User: The target is a DUF1573 domain-containing protein from Flavobacteriales.

Target sequence: MKKFLTFVFLAFFGVMAYAQDAQITFKAEEIDYGTIKQGADGVRIFEFTNTGKAPLVIANAYSSCGCTVPTWTNQPIAPGAKGKIEVRYDTNRVGPISKTITVQSNAKDAPTKTLRIRGTIVQ

Starting nanobody, numbered sequentially: EVQLVESGGGLVQAGGSLRLFCAASGFTISSYYMAWLRQAPGKRREWVALISPGGTTIYADSVKDRFTISRDNAKNTVSLQMNSLKPEDTAIYFCARLAALRFDLWGQGTQVTVSS

Predicted structure:
């Protein structure tokens, strides 16, 4: 069966030390909004670099609630190039900010990366 | 019956051009990221070019502005136009599919030799 044989063939090559991998390195994995007023700008950016030798692809980014909406660079990121995860927090929600964003990618050592936002919204 | 078959390799003088082809069977290439990689003797396999399902292309710095990856969805093929070839471009060139965030399907490769 060619599909099975091809999978085994790729797995064999993927185990060899000569294969190049994508890697994702964030400038910061946590952003503090500080203390900001209700209705203030809720957009923050997690910048990353592809520190690997193969193209980096972001498959998904999500949070645990609708109050925190991530968007991401949906184009492949070449080795050495930068991309971003843009996060919009609903700043009409008075009180503490403590949320996580899960980023899924083809990065070899970090296929699932967790980012954090914190802060406080006051009236 | 899923496979990739490369063709178009050969011997070419420095400064010349060559076009590689990759024929896919058993799947639709437009649903996947498709890539060209290469391996020179004694070196690590390195990524060369990638095309997204939406048609976005990216290139390794060493080949940027000289190589062009393209896709023909009607023929279910990916190609690599290689211009201004240099001896350091000598390698076995592989076509690969990126699925489930890894290269899960490879061709057998085609040899490109650039003479000085």
């Amino acid at each position: 069966m060619k599909k099975f044989l091809t999978f085994v063939f790729l797995a064999f090559f993927g185990v060899m030390a000569y294969a190049q991998d994508a890697q994702i390195t964030f400038k910061a994995e946590e952003i503090d909004y500080g203390t900001i007023k209700q209705g203030a700008d809720g957009v923050r950016i997690f910048e990353f670099t592809n520190t690997g030798k193969a193209p980096l692809v972001i498959a998904n980014a999500y949070s645990s609630c609708g109050c925190t909406v991530p968007t991401w660079t949906n184009q492949p990121i070449a080795p050495g190039a930068k991309g971003k995860i843009e996060v919009r927090y609903d700043t009409n929600r008075v009180g503490p900010i403590s949320k996580t964003i899960t980023v899924q990618s083809n990065a070899k050592d970090a296929p699932t990366k967790t980012l954090r936002i914190r802060g406080t919204i006051v009236q | 019956e899923v496979q990739l078959v490369e063709s178009g390799g050969g011997l070419v003088q420095a400064g010349g051009s060559l076009r590689l082809f990759c024929a896919a069977s058993g799947f639709t290439i437009s649903s996947y990221y498709m890539a060209w990689l290469r391996q020179a003797p004694g070196k690590r396999r390195e990524w060369v070019a990638l095309i997204s399902p939406g048609g976005t292309t990216i290139y390794a710095d060493s080949v940027k502005d000289r190589f062009t990856i393209s896709r023909d969805n009607a023929k279910n093929t990916v190609s690599l136009q290689m211009n201004s070839l240099k001896p350091e471009d000598t390698a076995i060139y592989f076509c690969a599919r990126l699925a489930a965030l890894r290269f899960d399907l490879w061709g057998q490769g085609t040899q490109v030799t650039v003479s000085s």

Advisor: Every effect described here rests on a computed assessment of the interface in a predicted structure, and neither structures nor outcomes are measured.

User: What does Tyr33Leu + Gly54Ser do to the nanobody? Tyr33, in CDR1, rests against the target's Val57 and Pro76, while Gly54, in CDR2, has no consistent contact.

Advisor: Computed binding goes up, and this variant becomes the parent sequence. The nanobody shifts, with Leu33 against Pro76 and Ser54 grazing the target's Gln75. A smaller hydrophobic residue may fit better beside that proline, though either edit could be responsible.

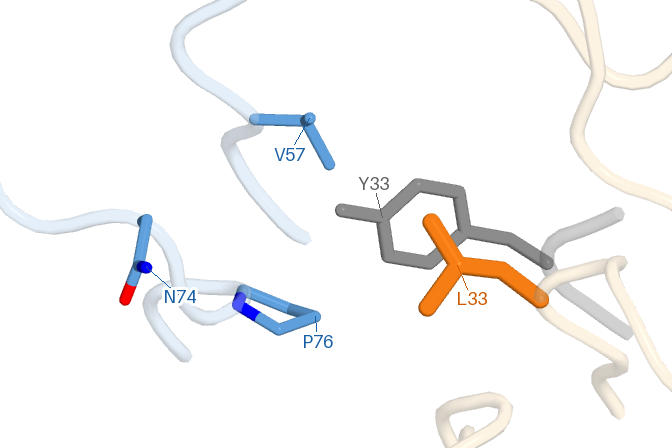
Tyr33Leu near the target's Val57, Asn74 and Pro76, with old side chains gray, new ones orange and target residues blue. Dashes in these pictures mark polar contacts in a single prediction; a bond that most other predictions lack is treated as absent in the text.

User: And Ile58Asn + Leu98Gly? Ile58, in CDR2, lies against the target's Pro55, Pro76 and Ala78. Leu98, in CDR3, just brushes its Val57.

Advisor: This ranks far worse, and no reliable binding arrangement emerges. Both edits remove hydrophobic surface that probably helps cover these nonpolar target residues.

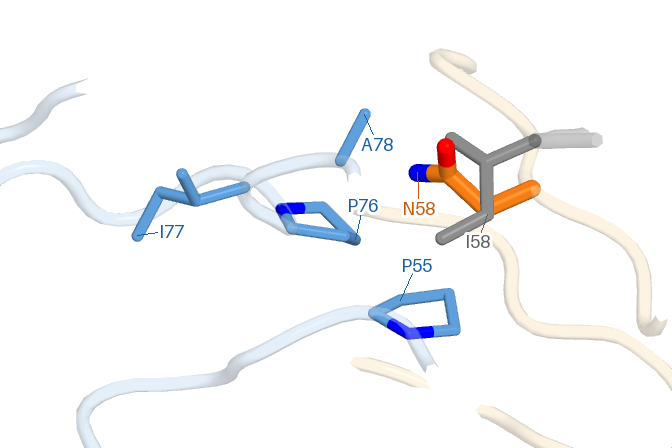
Ile58Asn beside the target's Pro55, Pro76 and Ala78.

User: What about Leu50Asp + Tyr59Glu in CDR2? Leu50 meets the target's Pro55 and Pro76; Tyr59 has no regular partner.

Advisor: The pair is predicted to impair binding severely. The nanobody's placement becomes uncertain, plausibly because proline rings offer nothing to compensate a buried aspartate.

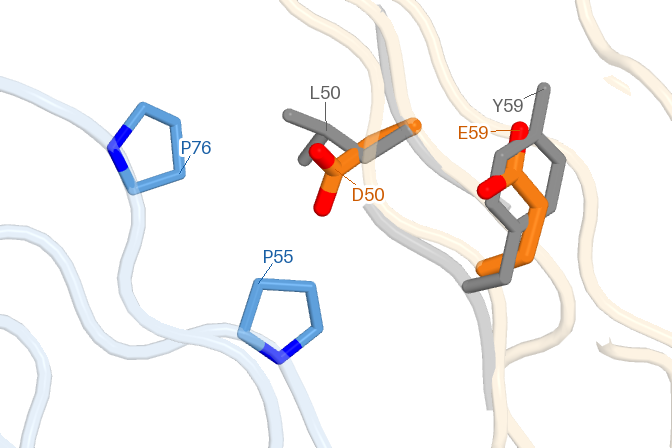
Leu50Asp + Tyr59Glu, with the target's Pro55 and Pro76.

User: How does Leu98Arg + Leu101Ile fare? Leu98 grazes the target's Val57, and Leu101, also in CDR3, sits against its Val57, Ala59, Ser105 and Asn106.

Advisor: Computed binding drops sharply, with no dependable complex. A charge near valine could be costly, as could isoleucine's branching close to the backbone.

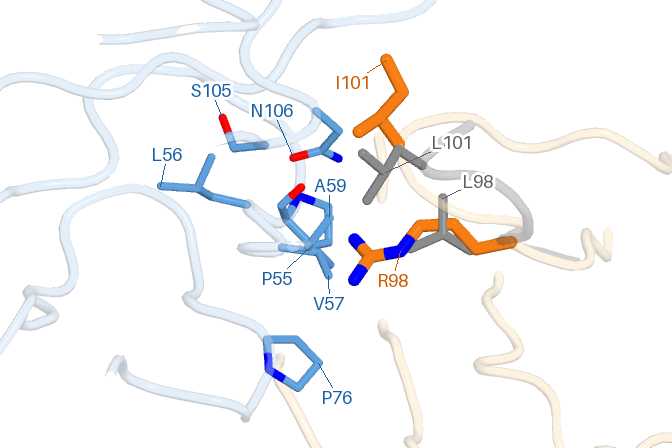
Leu98Arg + Leu101Ile near the target's Val57, Ala59, Ser105 and Asn106.

User: Consider Ser52Gly + Leu101Phe. Ser52, in CDR2, lightly touches the target's Gln75, and Leu101 occupies the patch around its Ala59.

Advisor: The variant ranks worse, and its position on the target is unclear. Phenylalanine may be too bulky for that patch, or glycine may loosen CDR2.

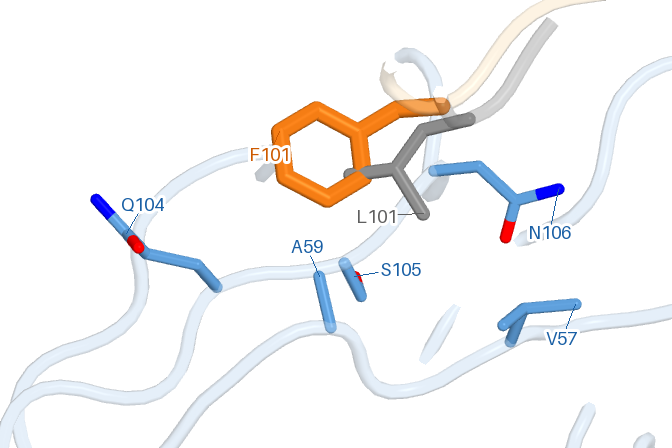
Leu101Phe among the target's Val57, Ala59, Ser105 and Asn106.

User: What happens with Ser54Thr + Phe103Leu? Ser54 skims the target's Gln75, and Phe103, in CDR3, skims its Met16.

Advisor: The combination is predicted to be neutral, so the parent sequence stays. Neither new residue holds a contact, while the nanobody's Ser52 and Thr56 settle against the target's Pro76 and Gln75, respectively. The lost contacts seem marginal.

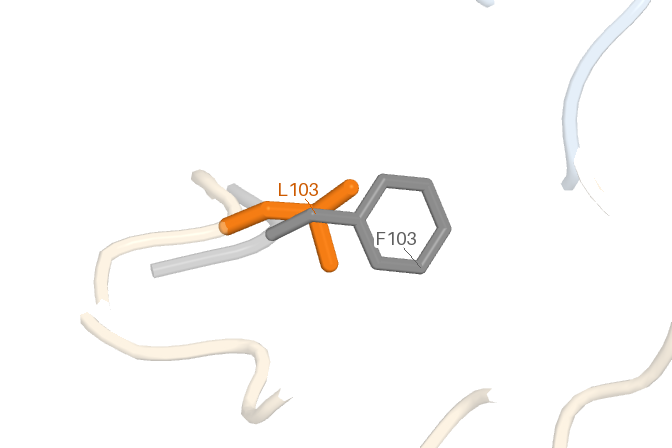
Phe103Leu, with no target residue close enough to draw.

User: And Ser52Pro + Phe103Ile? The old residues only brush the target's Gln75 and Met16, respectively.

Advisor: These edits are computed to be highly unfavorable and yield no trustworthy arrangement. Since position 103 tolerates leucine, proline distorting CDR2 is a reasonable suspicion, although isoleucine could contribute.

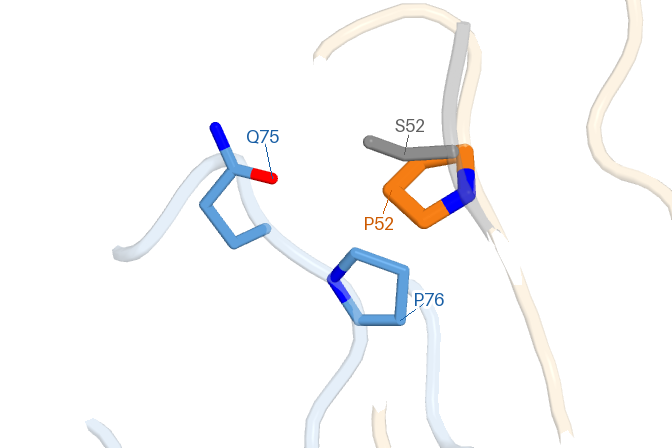
Ser52Pro near the target's Gln75 and Pro76.

User: What about Leu33Pro + Phe103Leu? Leu33 leans on the target's Pro76, and Phe103 has its faint contact with Met16.

Advisor: Computed binding goes down, and the docking is uncertain. Phe103Leu also appears in the neutral variant, which points toward Pro33, whose ring restricts the backbone and reaches less far than leucine.

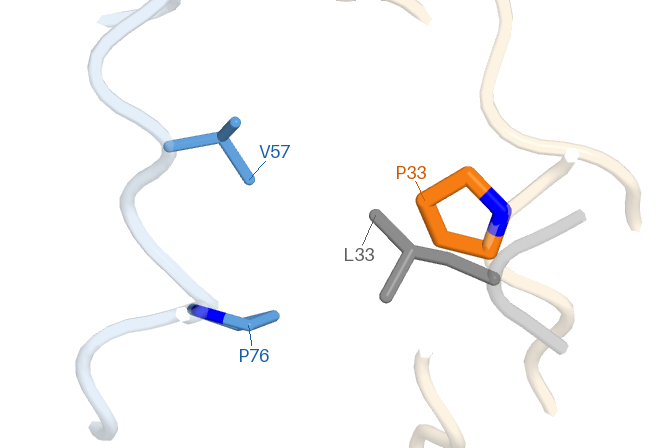
Leu33Pro beside the target's Val57 and Pro76.

User: How about Leu50Lys + Ile58Leu? Both old residues contact the target's Pro55 and Pro76, and Ile58 also reaches its Ala78.

Advisor: The pair is predicted to be strongly deleterious. No convincing complex forms, perhaps because lysine, like aspartate, puts a charge against the prolines. The altered shape at 58 may also matter.

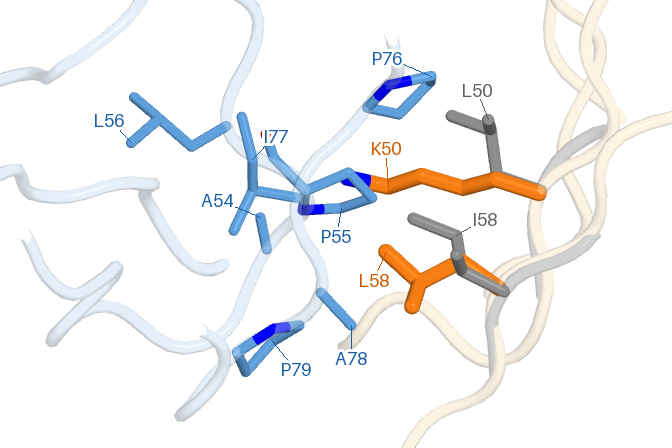
Leu50Lys + Ile58Leu facing the target's Pro55, Pro76 and Ala78.

User: What does Leu50Val + Phe103Tyr do? Leu50 covers the target's Pro55 and Pro76, while Phe103 grazes its Met16.

Advisor: It is predicted to improve binding and becomes the parent sequence. Val50 keeps both prolines, and Tyr103 brushes Pro55. The nanobody's framework Trp47 gains a hydrogen bond to the target's Lys53 backbone, and Thr56 rests on Gln75. The shorter valine may allow a closer approach, but its effect cannot be separated from tyrosine's.

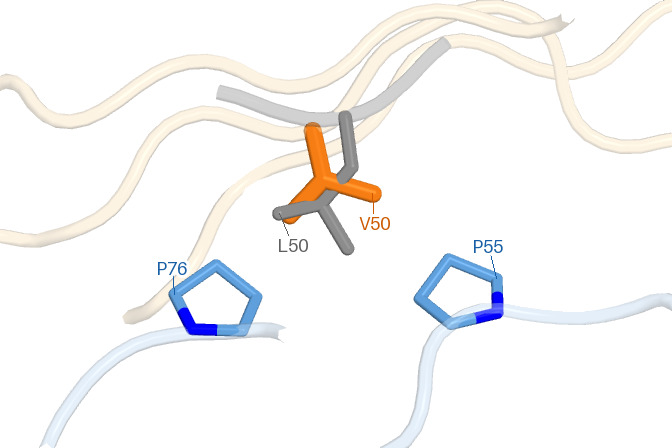
Leu50Val against the target's Pro55 and Pro76.

User: And Thr56Ile + Ile58Leu in CDR2? Thr56 contacts the target's Gln75, and Ile58 its Pro55, Pro76 and Ala78.

Advisor: This variant ranks much worse. The nanobody shifts, yet both positions keep their partners, while Trp47 gains the target's Ala54 and Leu98 sits more firmly on Val57. The contacts do not explain the loss.

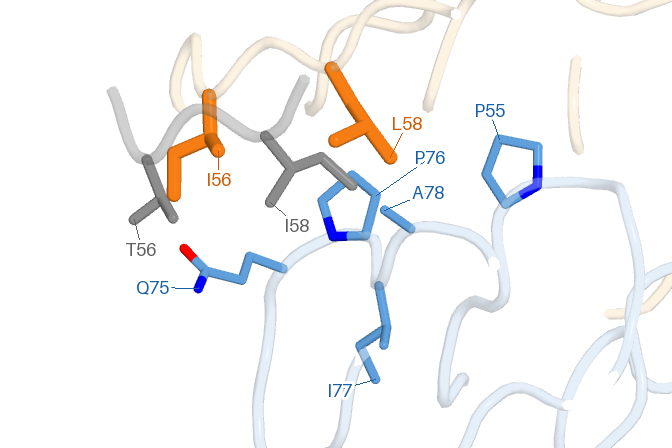
Thr56Ile + Ile58Leu near the target's Pro55, Gln75, Pro76 and Ala78.

User: What follows from Leu98Val + Leu101Ala + Tyr103Leu? Leu98 and Tyr103 lightly touch the target's Val57 and Pro55, respectively; Leu101 meets its Ala59, Ser105 and Asn106.

Advisor: The trio is computed to be unfavorable. Val98 holds no contact, and Ala101 touches only the target's Val57 and Ala59. The nanobody moves, bringing Leu103 and framework residues against the target's Tyr18 and Ala19, while Leu33 loses a contact with Val57. Smaller side chains probably leave the CDR3 site underfilled.

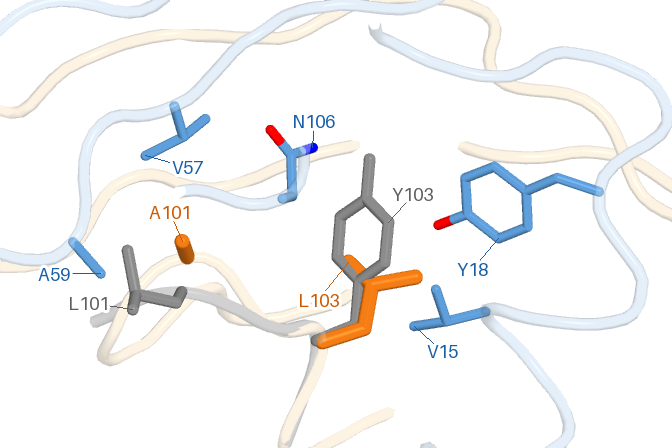
Leu101Ala + Tyr103Leu, with the target's Tyr18, Val57, Ala59 and Asn106.

User: How does Leu98Phe + Tyr103Ser fare? The old residues just reach the target's Val57 and Pro55, respectively.

Advisor: Computed binding falls steeply, leaving no reliable placement. Either the added ring at 98 fits poorly, or serine is too small to support CDR3 at 103.

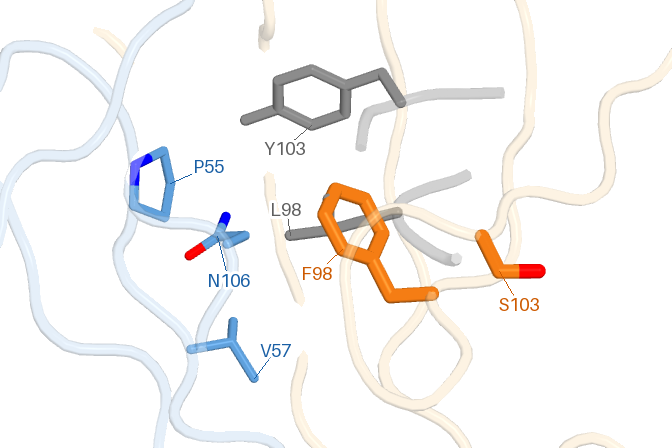
Leu98Phe + Tyr103Ser near the target's Pro55, Val57 and Asn106.

User: And Thr57Ala + Leu98Phe + Ala99Ser? Leu98 grazes the target's Val57; the nanobody's Thr57 and Ala99 have no consistent contacts.

Advisor: This is predicted to be beneficial and becomes the parent sequence. In a shifted complex, Phe98 lies against the target's Val57 and Asn106, and Thr56 hydrogen-bonds to Gln75. Ala57 and Ser99 still lack partners. The ring plausibly fills space that leucine leaves open, which also makes Tyr103Ser the likelier cause of the previous drop.

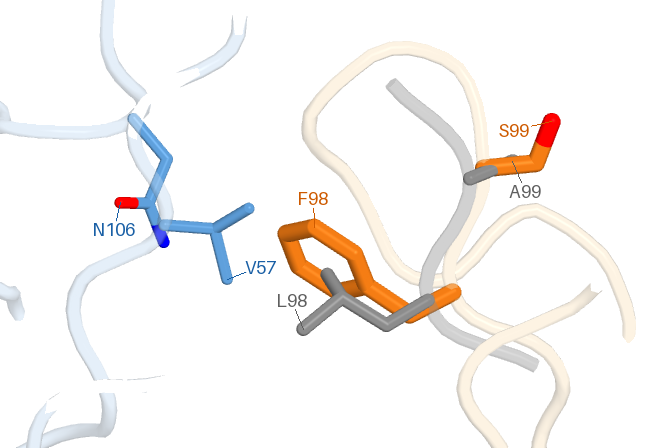
Leu98Phe + Ala99Ser beside the target's Val57 and Asn106.

User: What about Leu33Tyr + Val50Leu, restoring two starting residues? Leu33 now contacts the target's Val57 and Pro76, and Val50 its Pro55 and Pro76.

Advisor: The variant ranks far worse. Both positions keep their partners, but the nanobody shifts and Trp47 loses its hydrogen bond to the target's Lys53 backbone. The extra bulk may prevent close seating on the prolines.

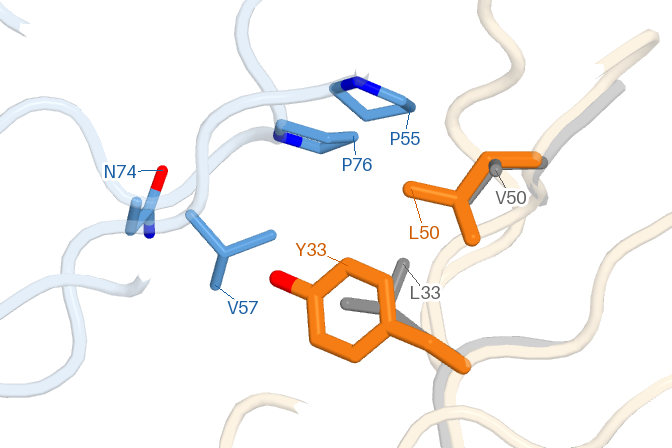
Leu33Tyr + Val50Leu against the target's Pro55, Val57 and Pro76.

User: Consider Ile58Thr + Leu101Lys. Ile58 covers the target's Pro55, Pro76 and Ala78, and Leu101 its Val57, Ala59, Ser105 and Asn106.

Advisor: A large impairment of binding is predicted, with no credible arrangement. Threonine adds a hydroxyl and lysine a charge where hydrophobic contact seems preferred.

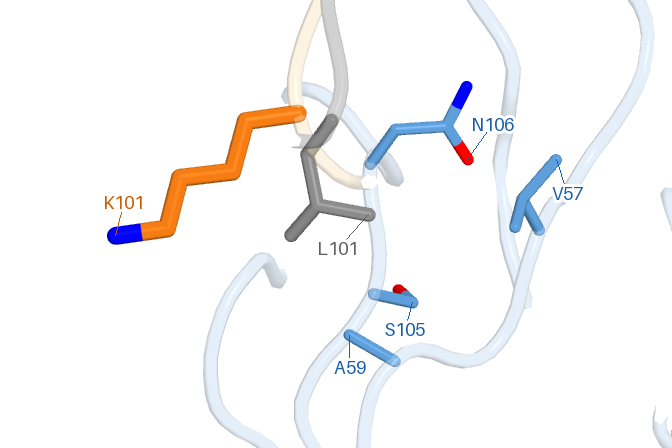
Leu101Lys near the target's Val57, Ala59, Ser105 and Asn106.

User: What does Ala57Thr + Arg102Glu + Tyr103Gly do? Of the old residues, only Tyr103 touches the target, faintly at Pro55.

Advisor: It is computed to be very unfavorable, and the docking becomes uncertain. Direct contacts explain little. Earlier parent sequences carry Thr57, so the charge reversal or the flexible glycine more likely unsettles CDR3.

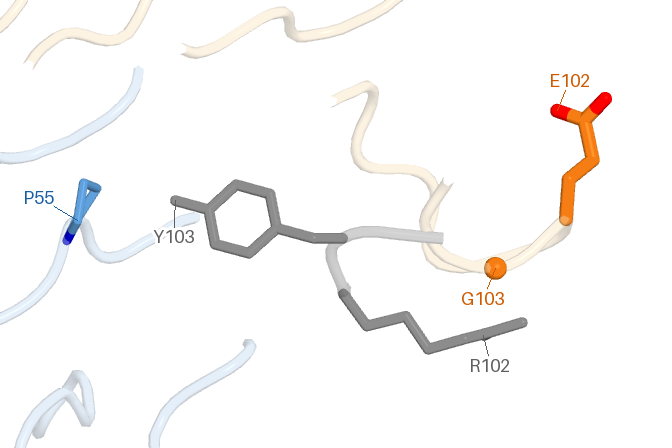
Arg102Glu + Tyr103Gly, with the target's Pro55.

User: And Ile58Met + Leu101Gln? Ile58 sits on the target's prolines and Ala78, and Leu101 on the patch around its Ala59.

Advisor: Computed binding goes down sharply, with no well-defined complex. Flexible methionine may fit less snugly, and glutamine's amide is costly to bury.

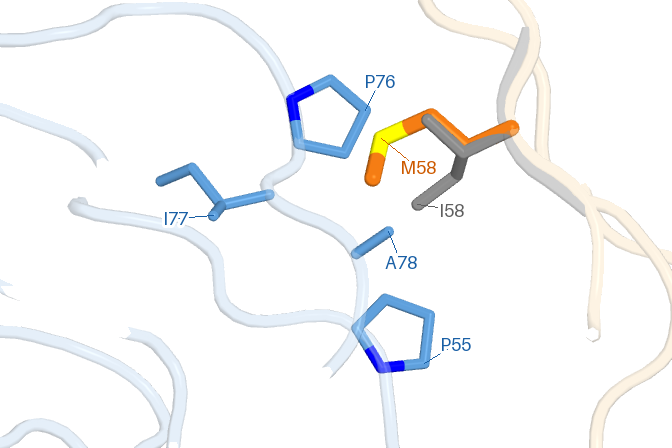
Ile58Met beside the target's Pro55, Pro76 and Ala78.

User: Which design is best overall, and what does this target want?

Advisor: The best carries Tyr33Leu + Leu50Val + Gly54Ser + Thr57Ala + Leu98Phe + Ala99Ser + Phe103Tyr. It ranks far better than the start, with a moderately confident predicted interface.

Final sequence: EVQLVESGGGLVQAGGSLRLFCAASGFTISSYLMAWLRQAPGKRREWVAVISPSGTAIYADSVKDRFTISRDNAKNTVSLQMNSLKPEDTAIYFCARFSALRYDLWGQGTQVTVSS

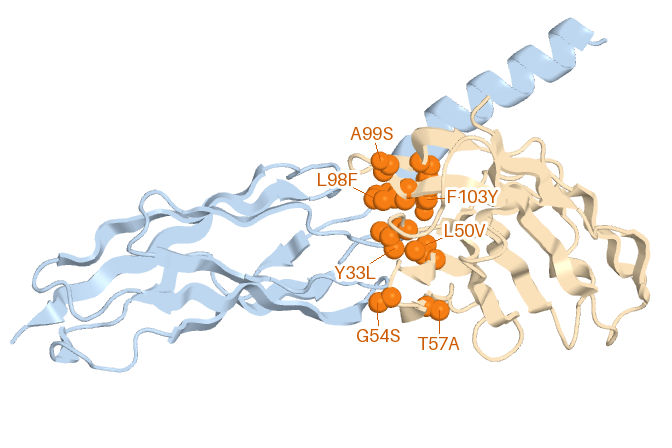
The whole final complex, with the target pale blue, the nanobody pale orange and side chains that differ from the start as orange spheres.

The predictions favor closely fitted hydrophobic side chains over the target's Pro55, Val57 and Pro76, supplied by the nanobody's Leu33, Val50 and Ile58. In CDR3, they favor aromatic Phe98 against the target's Val57 and Asn106, with Leu101 covering Val57, Ala59, Ser105 and Asn106. Hydrogen bonds complete the site: Thr56 reaches the target's Gln75, and Trp47, resting on Pro55 and Pro79, bonds to Gln20 and the Lys53 backbone.

Because edits come in groups, individual preferences remain inferences. The predictions argue against charges at nanobody positions 50, 98 and 101, proline at 33 or 52, added bulk at 33 and 50 together, and very small residues at 103. Every variant replacing Ile58 or Leu101 ranks worse, even with similar hydrophobic side chains, so shape appears to matter as well as chemistry.